How does a small helical protein hold on to a surface that mixes greasy side chains, exposed backbone and charged groups? Nonpolar atoms gain from being covered, while polar ones need a partner to replace the water they lose. This is the problem facing a 77-residue minibinder against a thioredoxin domain-containing protein from Phaeodactylibacter sp. All structures and binding outcomes here are computed predictions, not measurements.

Target sequence: MEQWLIEIQPESFEPEVLKCSKPALVTFLKKGVASGDMLIAVLKRFAHESKSGVAFFKIDVEQCSEIATRYRISKIPMTLVFIKGKVAAHFFGVVSAQKVKNTIEAALR

Starting binder: MELSDRIDERLILLIDKFLKKQKKKFKKPNASEQERADVKKELRIFVSNVKYILEERGHEELAEGLEAFVKREFGLN

The target offers nonpolar Met38 and Val94, a stretch from Gly32 to Ser35, and charged Asp37 and Arg45. Each mutant is made from the template, meaning the best design so far, and compared with it.

## Binder Leu62

Is p.Leu62Val affinity-enhancing, affinity-reducing or affinity-neutral? It is predicted to enhance affinity. Like leucine, valine at this helix 3 position rests against target Met38 and Val94, and binder Leu66 now reaches Met38 too. The shorter side chain may let the helix settle more snugly. This mutant becomes the template.

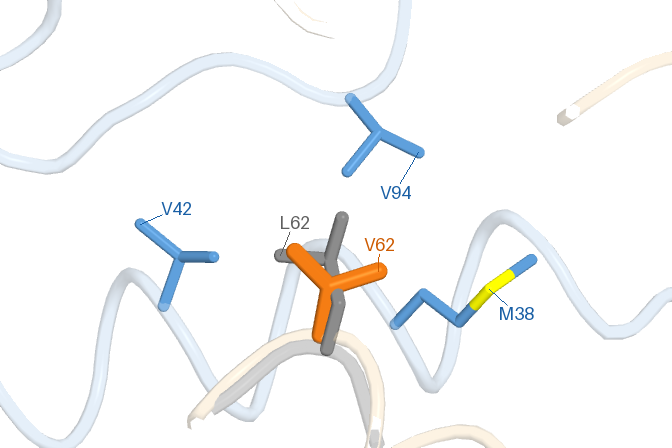
The p.Leu62Val edit beside target Met38, Val42 and Val94, with the old side chain gray, the new one orange and target residues blue. Each close-up shows one of several predicted models, with close polar atoms joined by dashes; some don't hold up in repeat predictions, and the text doesn't count them.

## Binder Lys23

Does p.Lys23Leu impair binding? No, it improves predicted binding. Lysine in helix 1 only grazes target Gly32, whereas leucine lies against it. Glycine leaves its backbone exposed, and a nonpolar side chain may cover it better than a flexible, charged one. The edit is carried forward.

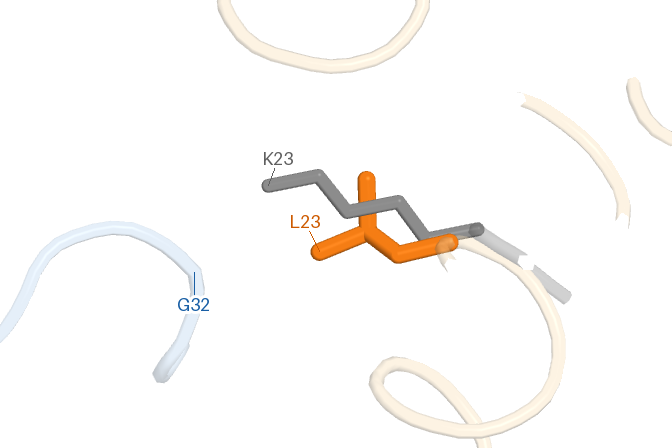
The p.Lys23Leu edit beside target Gly32.

## Binder Arg6

What does p.Arg6Asn do to binding strength? Predicted strength is essentially unaffected. Neither residue keeps a lasting hold on the target from this loop position, so shortening the side chain and removing its charge gives up little. The template keeps arginine.

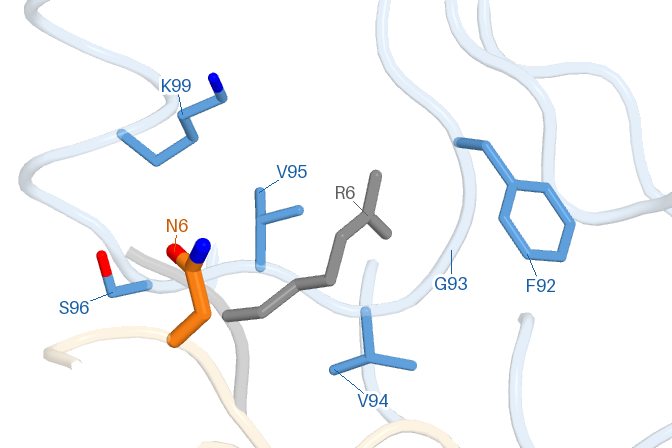
The p.Arg6Asn edit near target Phe92 to Ser96 and Lys99.

## Binder Ile7

Does p.Ile7Pro compromise recognition of the target? No, modelled recognition improves. Isoleucine touches target Val94 and Val95; proline keeps Val94, while binder Arg6 takes over Val95. Proline's ring restricts the backbone and may steady this loop in a shape that suits the target. The edit joins the template.

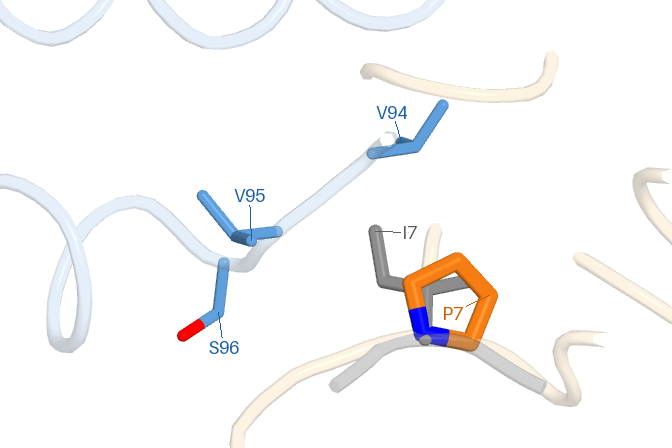
The p.Ile7Pro edit beside target Val94, Val95 and Ser96.

## Binder Asp5

Does p.Asp5Glu enhance affinity, reduce it or leave it alone? The prediction is neutral. Both loop residues hydrogen-bond through their backbone to target Ser96 and lean on Lys99. The longer glutamate adds a salt bridge to Lys99, but competition from water may cancel its benefit. Aspartate stays.

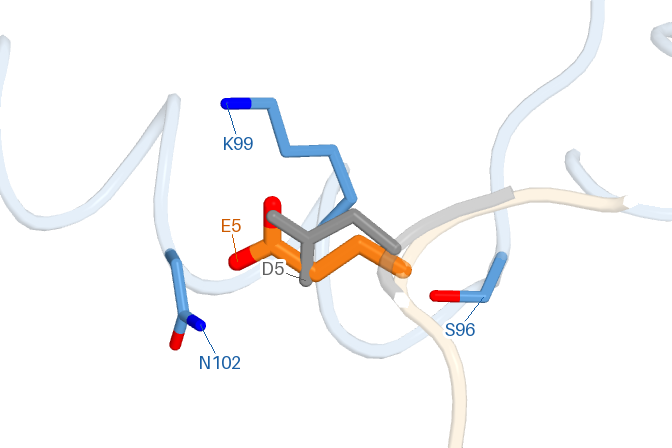
The p.Asp5Glu edit with target Ser96, Lys99 and Asn102.

## Binder Asp16

Is binding impaired by p.Asp16Glu? Yes, predicted binding is severely impaired. Aspartate in helix 1 hydrogen-bonds to the backbone of target Ala34 and Ser35, and to the Ser35 side chain. Glutamate keeps these bonds, but its nonpolar contact moves from Ser35 to Val33 and Ala34.

Elsewhere, binder Pro7 gains target Val95, while binder Ile15 loses Met38 and binder Val62 loses Val94. Fitting an extra methylene into the same bonds probably shifts the binder and loosens its nonpolar packing. The edit is dropped.

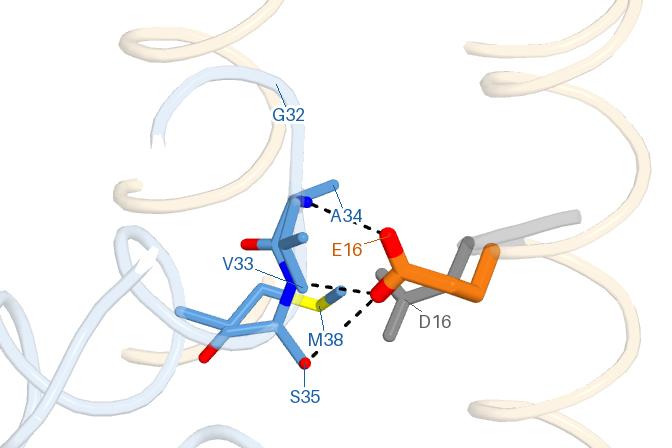
The p.Asp16Glu edit with target Gly32 to Ser35 and Met38.

## Binder Gln34

How does p.Gln34Glu affect binding strength? Computed strength stays about the same. This helix 2 position makes no sustained contact with the target as either amide or acid, so the new charge has no partner there. The template is unchanged.

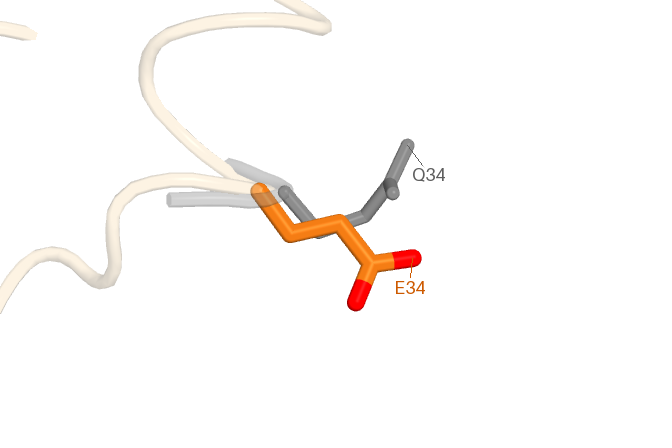
The p.Gln34Glu edit, with no target residue near enough to draw.

## Binder Ile12

Is recognition compromised by p.Ile12Leu? Yes, predicted recognition is badly compromised. Isoleucine in helix 1 sits against target Met38. Leucine touches both Met38 and Val94, while binder Asp5 loses its contact with target Lys99.

These changes do not readily explain so large a drop. The isomers branch at different carbons, so shape may matter more here than greasiness. Isoleucine is retained.

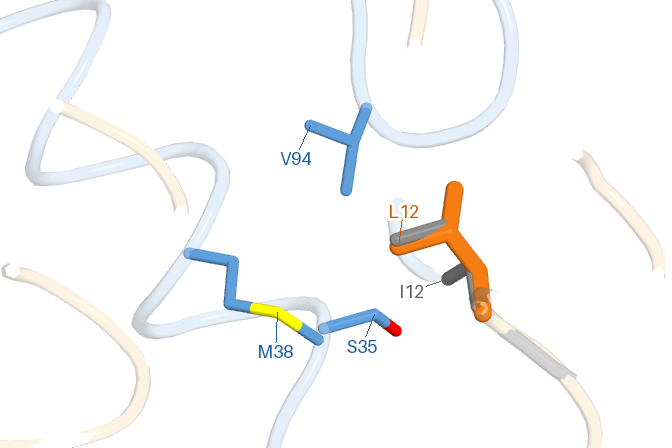
The p.Ile12Leu edit with target Ser35, Met38 and Val94.

## Binder Glu73

Is p.Glu73Asp enhancing, reducing or neutral for affinity? It is neutral in the prediction. Glutamate in helix 3 has no persistent target contact, and aspartate merely brushes target Gly32. The charge is conserved and the new contact seems too faint to matter, so the edit is set aside.

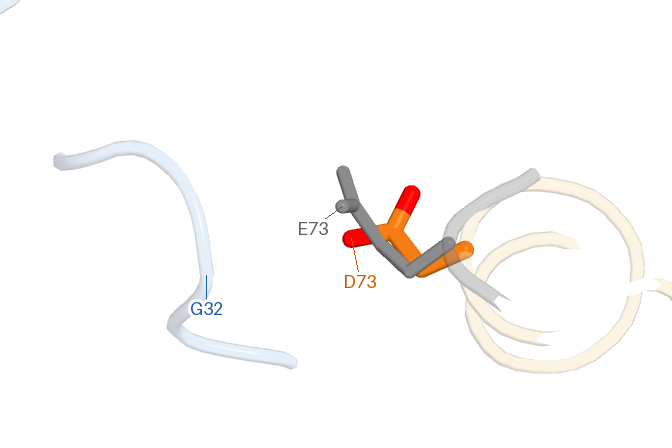
The p.Glu73Asp edit near target Gly32.

## Binder Val39

Does p.Val39Ile impair binding? No, predicted binding is left intact. Neither side chain engages the target from this spot in helix 2, so the added carbon covers nothing on its surface. The template keeps valine.

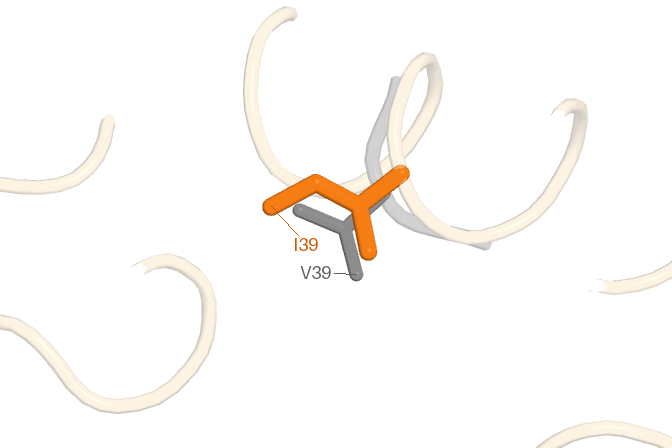
The p.Val39Ile edit, with no target residue close enough to show.

## Binder Ser4

What is the impact of p.Ser4Gly on binding strength? Little or none is predicted. Serine in the loop skims target Ser96, whereas glycine forms a backbone hydrogen bond to it. Glycine's extra flexibility may offset that bond. The edit is not kept.

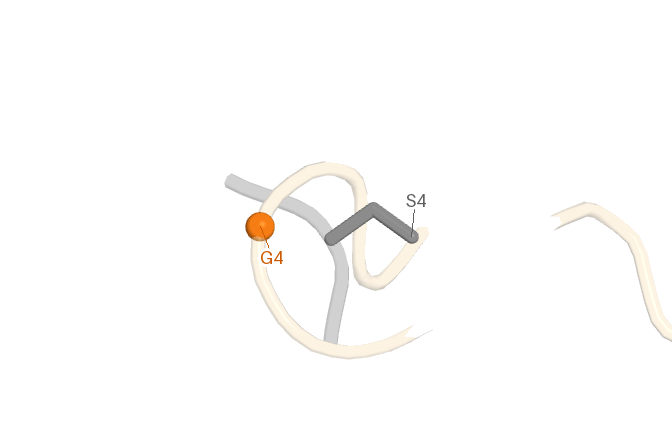
The p.Ser4Gly edit, with no target residue within drawing range.

## Binder Arg6 with proline alongside

Does p.Arg6Met compromise recognition? No, modelled recognition is about the same. In the current template, arginine hydrogen-bonds to the backbone of target Phe92 and rests on Val95. Methionine holds neither contact, and binder Asp5 also lets go of Ser96 and Lys99, while binder Glu61 gains target Ala41.

Losing so much with so little effect suggests that these loop contacts are dispensable. Arginine stays in the template.

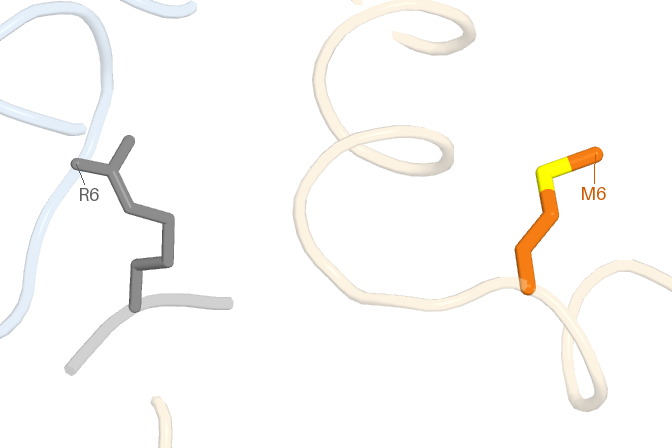
The p.Arg6Met edit, with the old binder laid onto the new pose and no target residue near enough to draw.

## Binder Glu2

Does p.Glu2Arg raise affinity, lower it or neither? Neither, according to the prediction. Glutamate near the start of the chain only grazes target Ser96, and arginine finds no regular partner. The reversed charge probably just faces water, and the template stands.

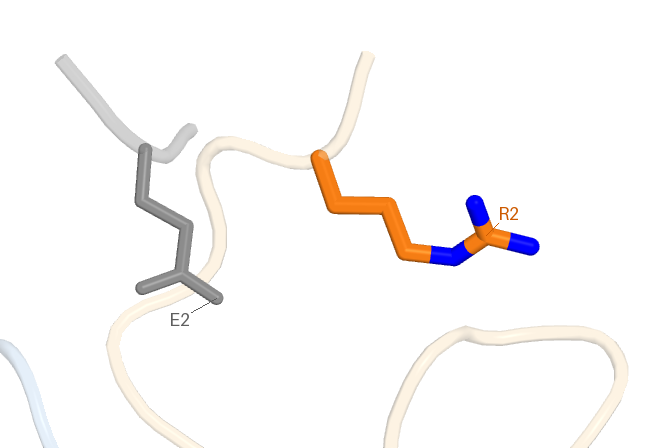
The p.Glu2Arg edit, with the old binder laid onto the new pose and no target residue in range.

## Binder Ile15

Does p.Ile15Asp impair binding? Yes, predicted binding is far worse. Isoleucine in helix 1 covers part of target Met38; with aspartate, the binder cannot be placed reliably on the target. A carboxylate would likely lose water against methionine without gaining a polar partner. The edit is discarded.

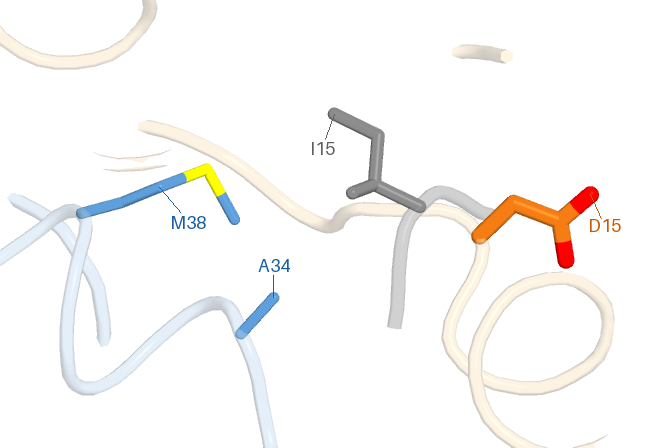
The p.Ile15Asp edit near target Ala34 and Met38, with the mutant laid onto the earlier design's pose.

## Binder Asp16 and an aromatic ring

How does binding strength respond to p.Asp16Tyr? Predicted strength falls sharply. Aspartate's hydrogen bonds to target Ala34 and Ser35 disappear, and tyrosine lies against Ser35, Met38, Gly93 and Val94 with the binder in a different pose. Taken with the glutamate mutant, this suggests that the site needs a hydrogen-bond acceptor with a short reach. Aspartate stays.

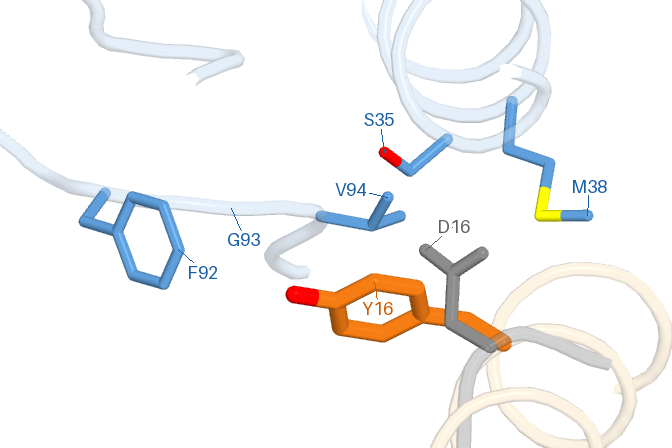
The p.Asp16Tyr edit with target Ser35, Met38, Phe92, Gly93 and Val94, the old binder laid onto the new pose.

## Binder Asp5 and an amide

Does p.Asp5Gln compromise recognition? No, predicted recognition is essentially unaffected. Glutamine keeps the backbone bonds to target Ser96 and the contact with Lys99, and adds a hydrogen bond to Asn102. As with glutamate, an extra polar link brings no clear gain, perhaps because water serves equally well. The template is unchanged.

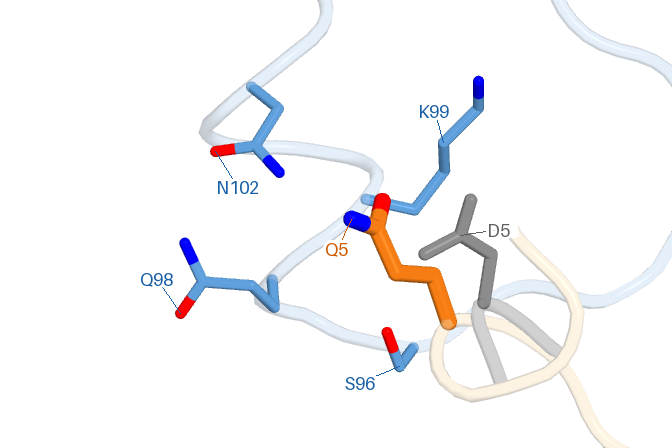
The p.Asp5Gln edit with target Ser96, Gln98, Lys99 and Asn102.

## Binder Phe69

Is p.Phe69Arg affinity-enhancing, affinity-reducing or affinity-neutral? It is predicted to reduce affinity greatly. The phenylalanine ring in helix 3 spreads across target Gly32, Val33, Ala34 and Asp37, whereas the arginine mutant yields no trustworthy bound arrangement. Although Asp37 offers an opposite charge, a flexible cation apparently cannot replace the broad nonpolar face. Phenylalanine is retained.

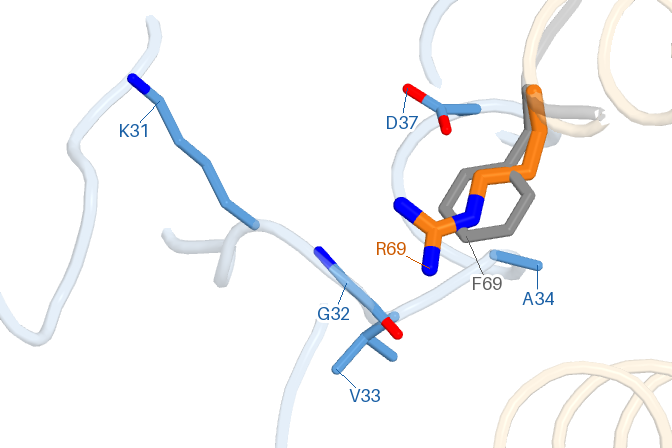
The p.Phe69Arg edit with target Lys31 to Ala34 and Asp37.

## The resulting design

The best design combines p.Leu62Val, p.Lys23Leu and p.Ile7Pro. Its predicted binding is far better than that of the starting binder, and its interface is modelled with confidence.

Final binder: MELSDRPDERLILLIDKFLKKQLKKFKKPNASEQERADVKKELRIFVSNVKYILEERGHEEVAEGLEAFVKREFGLN

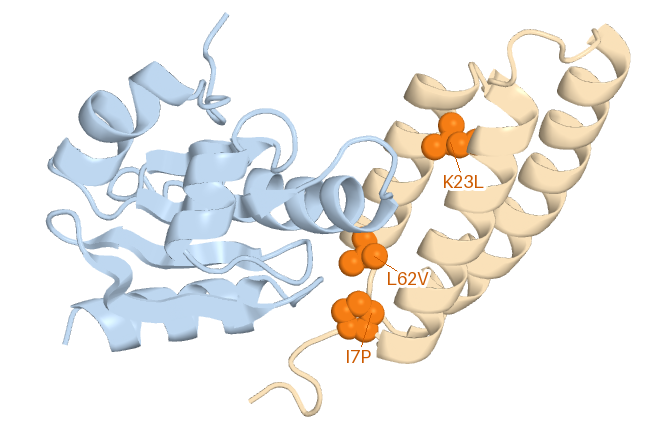
The final complex, with the target pale blue, the binder pale orange and the side chains that differ from the start as orange spheres.

## What this target wants

The predictions favor a closely fitted nonpolar cluster around target Met38 and Val94. Binder Ile12, Ile15, Val62 and Leu66 meet Met38, while Val62 and Pro7 meet Val94. Shape appears to count, with isoleucine preferred to leucine at 12, valine to leucine at 62, and proline to isoleucine at 7.

Beside this cluster, they favor a short aspartate at binder position 16, bonded to target Ala34 and Ser35, and a phenylalanine ring at 69 over Gly32 to Ala34 and Asp37. Leucine is preferred to lysine at 23, although its touch on Gly32 is not among the final design's steady contacts. Binder Glu61 and Arg72 form salt bridges with target Arg45 and Asp37, but no mutant tests their worth.

The predictions argue against putting charge in place of binder Ile15 or Phe69, and against longer or bulkier side chains at 16. They show little to gain from extra polar links at positions 4 and 5, or from the edits tried at 2, 6, 34, 39 and 73.